Nanobody design against a copper-binding protein from Subtercola vilae

The target is a four-helix bundle copper-binding protein from Subtercola vilae. Its site spans two helical stretches, Glu100 to Asn108 and Leu117 to Arg128, and the loop between them. Hydrophobic residues such as Trp104, Leu107, Leu117 and Ile120 lie alongside the charged Glu100, Glu127 and Arg128.

Target sequence: MNVESLLSIVLSVEIVNAREALWAQLSECIDACAIASEAATDCADECVRFDCDAGSRSVFLLTLDCMAICDAVATSLQHFTGAYPDVTRAIVTGCRSVVETCVWAGLNAHRPGAGHLFWIASCARVERACSKLLQALDTRFEST

Starting nanobody (VHH): EVQLVESGGGLVQAGGSLRLSCVASGIGASVDNSAWYRQPPGNERDWVATIYVGKPRYADSVKGRFTVSRDNAKNTLYLQMNSLEPEDTATYYCWDIDEDIWGQGTLVTVSS

In silico complex, binder last:
């Protein structure tokens, strides 16, 4: 058995084990992102229909950013193989930053409506899911 | 499940102080990411103060008068309310942001 064959076997096992080892963190992040994207859509619809409070235009733009990044992360993580962990780390880090900003901006621009508080909570869930996934990526893959 | 119980409300004269507590209990309970809201009589809930990702922030109407803090060993969120005004009269609720769970509230009445 040659070295190239051994390396192929080892790399294949590592890729399969990476997705299985991270299954819980990947699944939670995908689910949290899907929920936050839907909550952001509902929050944006309320803003258009009911004229947000003073200063709420920037919160509306953040709901659009929340939808975009959460959809991108959910799609990327559904195809995660472990082959390019730095790419995964970059997009998940960006998502965490966006949703943290959304939590603070949502709190500052609090307005009546069932979707507003749920959107804030869903963003906090995404932030927590991103943090756990990033920690798991750092543990599983060397970041040199 | 996580449950939140507020306490420390009561009647106080304008200029007075109160300290509210919110105790989180149950499996996985924490106060790491928590907020105080209030509902004045006949009005909607208004944001008061939050601790999120280790940072406290306040609504403009309470800055400099109210302080949010926590004791993680006791799973307790606090709201120190100083220089109370009649406009602060409300039922105060704590909110666990991570679990999207609310307490039942504690009534604060500020008389002139």
């Amino acid at each position: 058995m040659n070295v190239e064959s051994l390396l192929s076997i080892v790399l294949s096992v590592e890729i399969v084990n990476a997705r299985e080892a991270l299954w819980a963190q990947l699944s939670e992040c995908i689910d949290a992102c899907a929920i936050a994207s839907e909550a952001a859509t509902d929050c944006a619809d309320e803003c258009v229909r009911f004229d947000c409070d003073a200063g709420s235009r920037s919160v509306f733009l953040l709901t659009l950013d929340c939808m975009a990044i959460c959809d991108a992360v959910a799609t990327s993580l559904q195809h995660f193989t472990g082959a390019y962990p730095d790419v995964t780390r970059a997009i998940v880090t960006g998502c965490r930053s966006v949703v943290e900003t959304c939590v603070w901006a949502g709190l500052n621009a609090h307005r009546p409506g069932a979707g507003h508080l749920f959107w804030i909570a869903s963003c906090a869930r995404v932030e927590r899911a991103c943090s756990k996934l990033l920690q798991a990526l750092d543990t599983r893959f060397e970041s040199t | 499940e996580v449950q939140l119980v507020e306490s420390g409300g009561g009647l106080v004269q304008a200029g007075g102080s109160l300290r509210l507590s919110c105790v989180a209990s149950g499996i996985g309970a924490s106060v790491d990411n928590s907020a105080w809201y209030r509902q004045p009589p006949g009005n909607e809930r208004d944001w008061v103060a939050t601790i999120y990702v280790g940072k406290p922030r306040y609504a403009d109407s309470v800055k400099g008068r109210f302080t949010v803090s926590r004791d993680n060993a006791k799973n307790t969120l606090y709201l120190q309310m100083n220089s109370l005004e009649p406009e602060d009269t409300a039922t105060y609720y704590c909110w666990d942001i991570d679990e999207d769970i609310w307490g039942q509230g504690t009534l604060v009445t500020v008389s002139s």

Numbering runs sequentially along each chain, with no antibody scheme. All structures and binding changes here are computational predictions, not observations.

The binder initially meets the first helix through Thr50, Tyr52, Val53 and Arg57 of CDR2, and the second through Trp95, Asp98 and Asp100 of CDR3. Its framework residues Tyr37, Glu44 and Trp47 add contacts in and around the target's loop. Each step edits the binder and is compared with the reference, the best design so far, which at first is the starting nanobody.

Step 1. Thr50Ser + Tyr52His is far inferior by the score. In CDR2, Thr50 rests against the target's Trp104 and Leu107, whereas serine, a methyl group smaller, only grazes Leu107. Tyr52 spans the target's Glu100, Val103, Trp104 and Ala124, of which histidine keeps just Val103. New framework contacts with the target's Leu107 and Asn108 do not compensate. Lost cover over Trp104 is a likely cause, though either edit could be responsible.

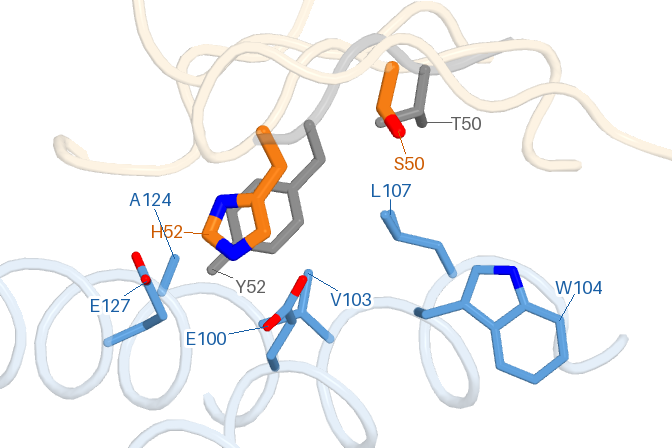
Thr50Ser + Tyr52His near the target's Val103, Trp104 and Leu107, with old side chains gray, new ones orange and target residues blue. Each close-up shows one of several predicted models, with close polar atoms joined by dashes; only those that persist from model to model count as bonds in the text.

Step 2. Tyr52Gln + Ile97Val scores as far inferior, and the binder has no reliable predicted pose. Glutamine removes the aromatic ring at 52. Valine shortens Ile97, a CDR3 residue that lightly brushes the target's Ile120, Ala121 and Ala124. Without a pose, the two effects cannot be told apart.

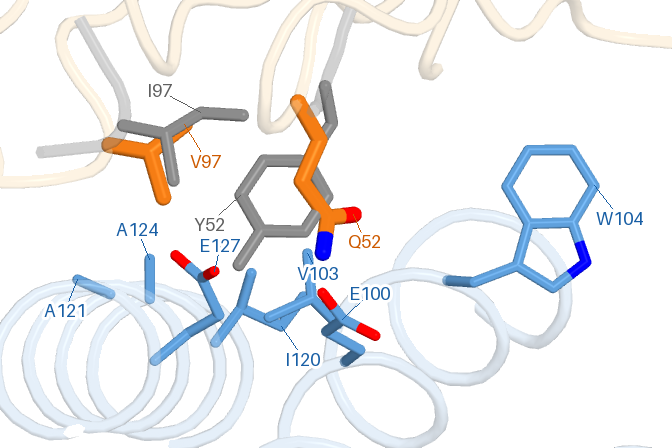
Tyr52Gln + Ile97Val with the target's Val103, Trp104, Ile120 and Ala124.

Step 3. Thr50Val + Arg57Lys is level with the reference and is not kept. Valine has threonine's branched shape and retains the target's Trp104 and Leu107, suggesting that shape matters more than the hydroxyl. Lysine, long and flexible like arginine, still lies against Trp104.

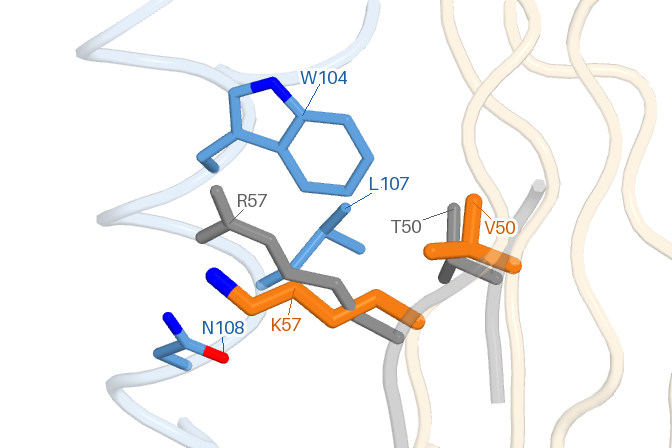
Thr50Val + Arg57Lys beside the target's Trp104, Leu107 and Asn108.

Step 4. Arg57Lys + Trp95Phe makes no real difference to the score. Lys57 again holds the target's Trp104. In CDR3, the smaller ring of Phe95 trades the target's Leu117 and Ile120 for Leu107. The binder's Asp100 moves from the target's Ala121 to Leu117, and framework contacts with Leu117 and Pro112 disappear. This hydrophobic patch seems to accept more than one aromatic arrangement.

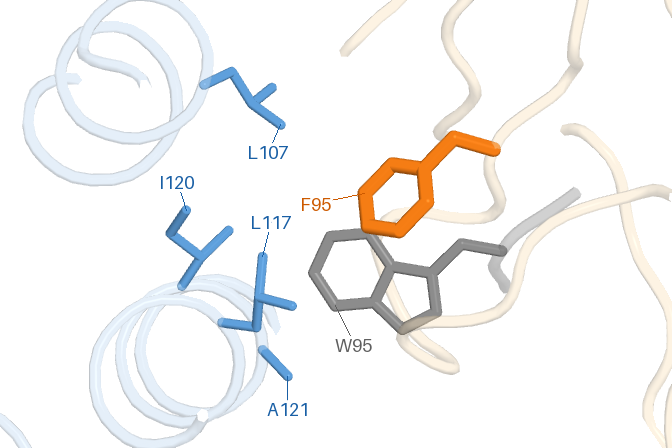
Trp95Phe among the target's Leu107, Leu117, Ile120 and Ala121.

Step 5. With Tyr52Trp + Arg57Gln, the score is essentially unchanged. Tryptophan keeps every partner of the tyrosine and reaches the target's Glu127, although the binder's Val53 loses the target's Glu100. Glutamine stays on the target's Trp104 and adds a hydrogen bond to Asn108. The additions bring no net gain, but they suggest that 52 takes another large ring and that 57 needs no positive charge.

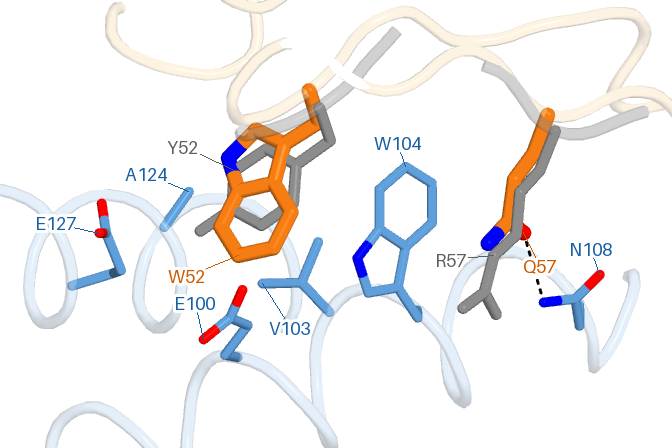
Tyr52Trp + Arg57Gln with the target's Glu100, Trp104, Asn108 and Glu127.

Step 6. Asp98Gln + Asp100Ile is about even with the reference. Asp98 forms a salt bridge with the target's Arg128, which glutamine hardly reaches. Isoleucine at 100 keeps the target's Ala121 and adds Phe118, while the binder's Tyr37 loses the target's Leu117. Either the salt bridge is worth little or the new hydrophobic contact offsets its loss.

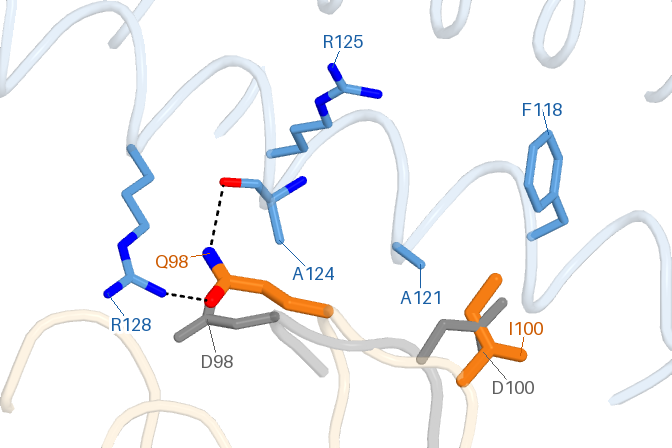
Asp98Gln + Asp100Ile near the target's Phe118, Ala121 and Arg128.

Step 7. Thr50Asn + Asp100Phe is inferior by the score. The more polar Asn50 keeps the target's Leu107 but loses Trp104. Phe100 spreads over the target's Leu117, Phe118 and Ala121. Elsewhere, the binder's Trp47 and Ile97 gain contacts and its Glu44 loses one. As in step 1, a decline accompanies position 50 leaving Trp104, though the bulky phenylalanine may contribute.

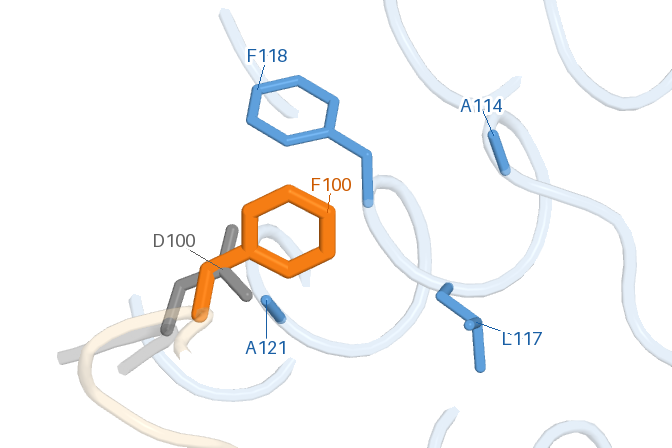
Asp100Phe beside the target's Leu117, Phe118 and Ala121.

Step 8. Val53Ile + Ile97Tyr proves far inferior, with no dependable placement of the binder. Val53 touches the target's Glu100 in the reference, and isoleucine enlarges it only a little. Tyrosine is the bigger change and may not fit where Ile97 faces the second helix.

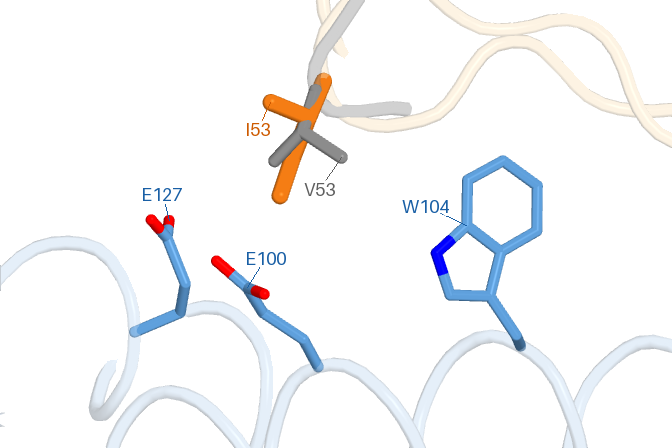
Val53Ile with the target's Glu100, Trp104 and Glu127.

Step 9. For Ile97Tyr + Asp98Asn, the score is again far inferior and the pose unresolved. Asparagine removes the charge facing the target's Arg128 while keeping aspartate's size. Tyr97 is common to this step and the previous one, which makes its bulk near the target's Ile120, Ala121 and Ala124 the stronger suspect.

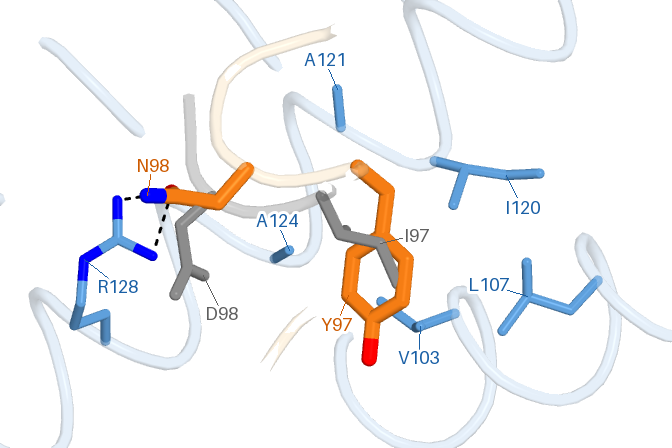
Ile97Tyr + Asp98Asn near the target's Ile120, Ala121, Ala124 and Arg128.

Step 10. Arg57Phe + Ile97His is far inferior to the reference, and no trustworthy pose emerges. Phenylalanine replaces a flexible chain on the target's Trp104 with a rigid ring, and histidine puts a polar ring at 97. The result fits a poor tolerance of rings at 97, but Phe57 may share the blame.

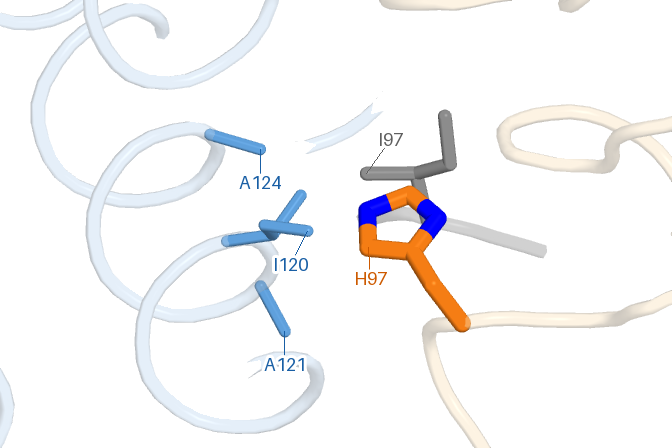
Ile97His facing the target's Ile120, Ala121 and Ala124.

Step 11. Lys55Glu + Asp98Asn is superior by the score and becomes the reference. Lys55 in CDR2 only skims the target's Trp104, whereas glutamate settles against it. Asn98 stays on the target's Arg128, with a hydrogen bond replacing the salt bridge. The binder's Tyr37 and Trp47 also gain the target's Leu107 and Asn108, respectively. Better cover of Trp104 may help, but neither edit is tested alone. That Asn98 is accepted here points further to Tyr97 in step 9.

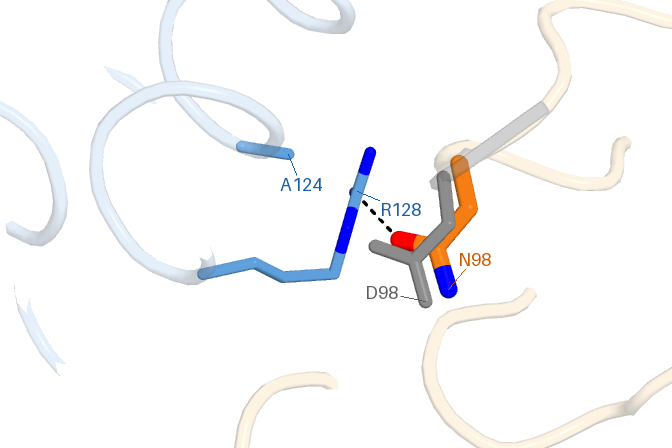
Asp98Asn beside the target's Ala124 and Arg128.

Step 12. Glu55Ser + Arg57Trp comes out far inferior to the new reference. The short Ser55 loses its hold on the target. Trp57 still touches the target's Trp104, but the binder's Thr50 and Tyr52 both lose that residue, and its Val53 loses the target's Glu100. The large ring may displace its neighbours, or CDR2 may miss the support of Glu55.

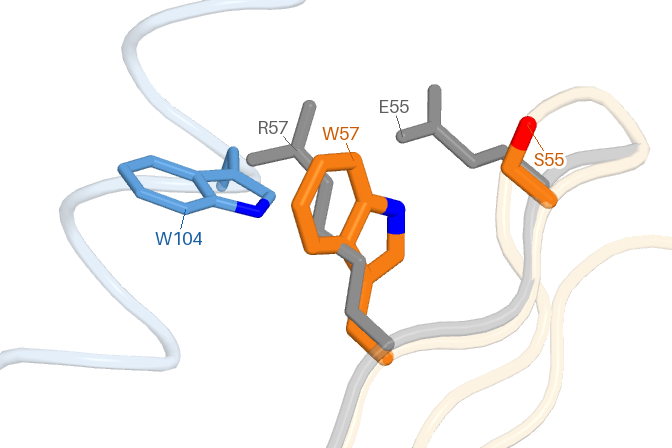
Glu55Ser + Arg57Trp around the target's Trp104.

Step 13. By the score, Val53Ile + Arg57Val is far inferior. Ile53 keeps the target's Glu100 and adds Glu127, while Val57 remains on Trp104. However, the binder's Tyr52 loses the target's Glu100, and the framework contacts gained in step 11 vanish. Extra hydrophobic bulk between two carboxylates may be unfavorable, as may a short, branched residue at 57.

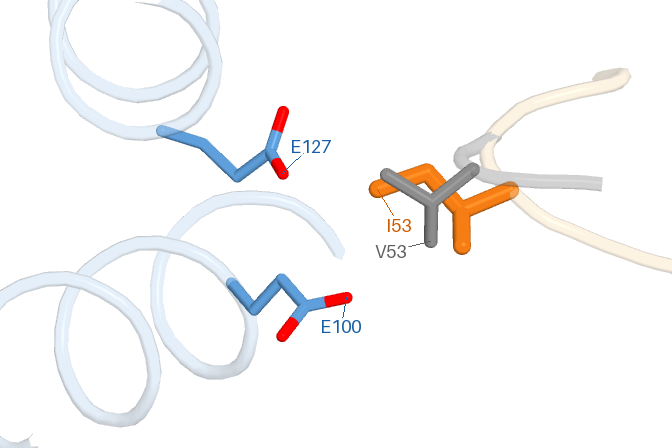
Val53Ile near the target's Glu100 and Glu127.

Step 14. Ile97Leu + Asp100Val is inferior to the reference. Leucine retains a pose, with faint contacts that shift from the target's Ile120 to Val103 and still include Ala121 and Ala124. Valine only brushes the target's Phe118 and Ala121, where aspartate sat firmly on Ala121. A looser CDR3 fit is a plausible reason.

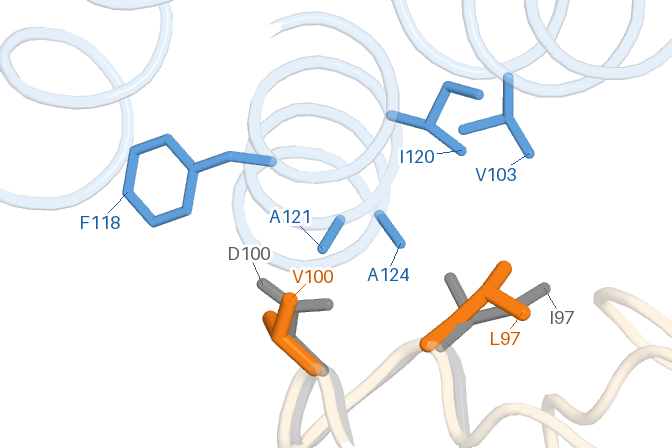
Ile97Leu + Asp100Val with the target's Val103, Phe118, Ile120, Ala121 and Ala124.

Step 15. Tyr52Asp + Ile97Val scores as far inferior and leaves the binder's position uncertain. Aspartate removes the ring from the target's Val103 and Trp104 and would bring a negative charge near Glu100 and Glu127. As in step 2, the accompanying Val97 prevents assigning the loss to position 52 alone.

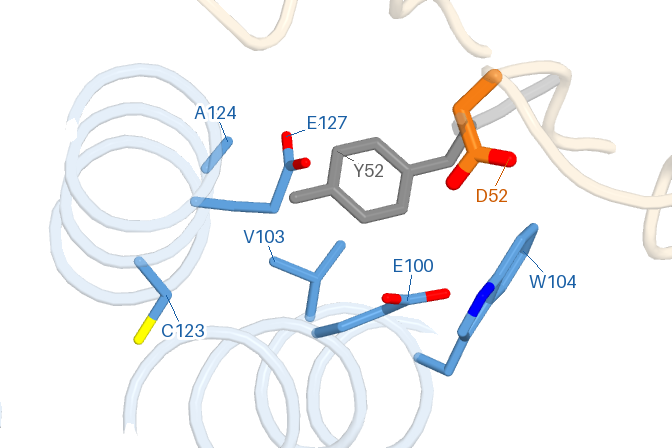
Tyr52Asp laid onto the earlier design's pose, with the target's Glu100, Val103, Trp104 and Glu127.

Step 16. Ser30Asn + Asp100Asn is superior by the score, and both edits pass into the reference. Position 30 in CDR1 has no lasting target contact before or after. Asn100 rests on the target's Ala121 just as aspartate does. The contacts do not explain the gain, though a neutral amide may be easier to place against this nonpolar surface.

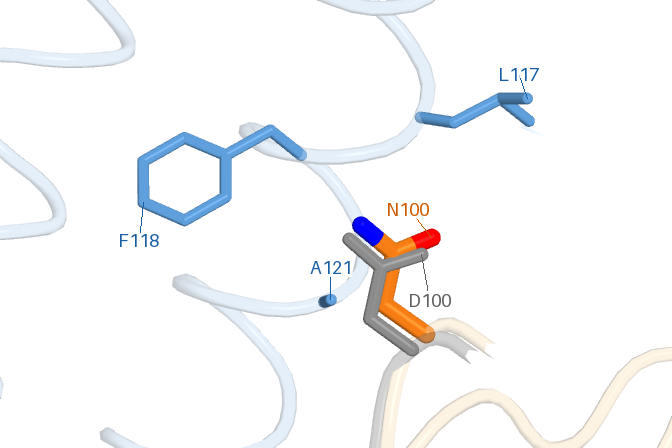
Asp100Asn beside the target's Leu117, Phe118 and Ala121.

Step 17. Asn98Asp + Asn100Asp is inferior by the score, so the asparagines stay. Asp98 restores the salt bridge to the target's Arg128 in place of the hydrogen bond and packing, and Asp100 keeps the target's Ala121. Because the binder's Asn30 and Glu55 are unchanged, this comparison credits the two CDR3 amides as a pair. The cost of stripping water from two nearby carboxylates may outweigh the salt bridge.

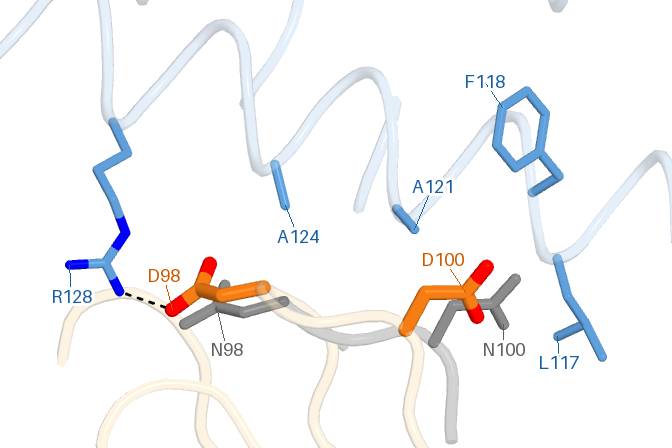
Asn98Asp + Asn100Asp with the target's Phe118, Ala121 and Arg128.

The best design overall comes from step 16 and carries Ser30Asn + Lys55Glu + Asp98Asn + Asp100Asn. It is far superior to the start by the score, and its interface is predicted with confidence.

Final sequence: EVQLVESGGGLVQAGGSLRLSCVASGIGANVDNSAWYRQPPGNERDWVATIYVGEPRYADSVKGRFTVSRDNAKNTLYLQMNSLEPEDTATYYCWDINENIWGQGTLVTVSS

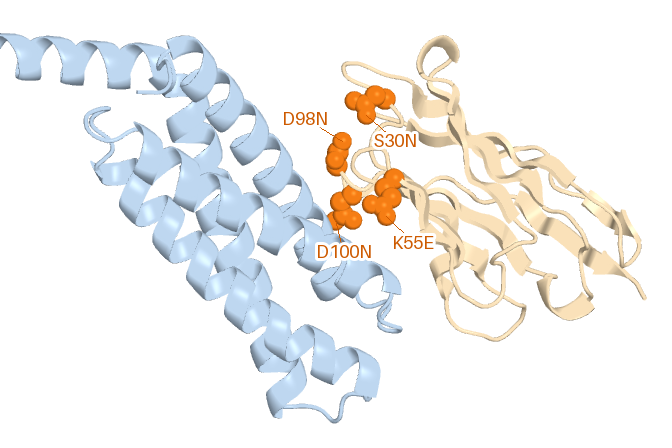
The whole final complex, with the target pale blue, the binder pale orange and side chains that differ from the start as orange spheres.

The predictions favor a binder that surrounds the target's Trp104 with CDR2, though every preference here is inferred from paired edits. That means a large aromatic at 52 (tyrosine or tryptophan), a small branched residue at 50 (threonine or valine), glutamate at 55, and a long, flexible side chain at 57 (arginine, lysine or glutamine). Valine is the safer choice at 53.

The target's Leu107, Leu117 and Ile120 call for aromatic cover, supplied in the final model by the binder's Trp95 and framework Tyr37, Trp47 and Trp102. Phenylalanine is also tolerated at 95. Against the target's Arg128 and Ala121, the predictions prefer asparagines at 98 and 100 to a pair of aspartates. Ile97 is best left alone despite its light contacts, since every variant that changes it is inferior.

The predictions weigh against smaller polar residues at 52, serine or asparagine at 50, rings or valine at 57, and edits that pull CDR2 off the target's Trp104. Hydrophobic residues at binder position 100 bring no net gain in the pairs tried, and an added contact or salt bridge does not by itself mean stronger predicted binding.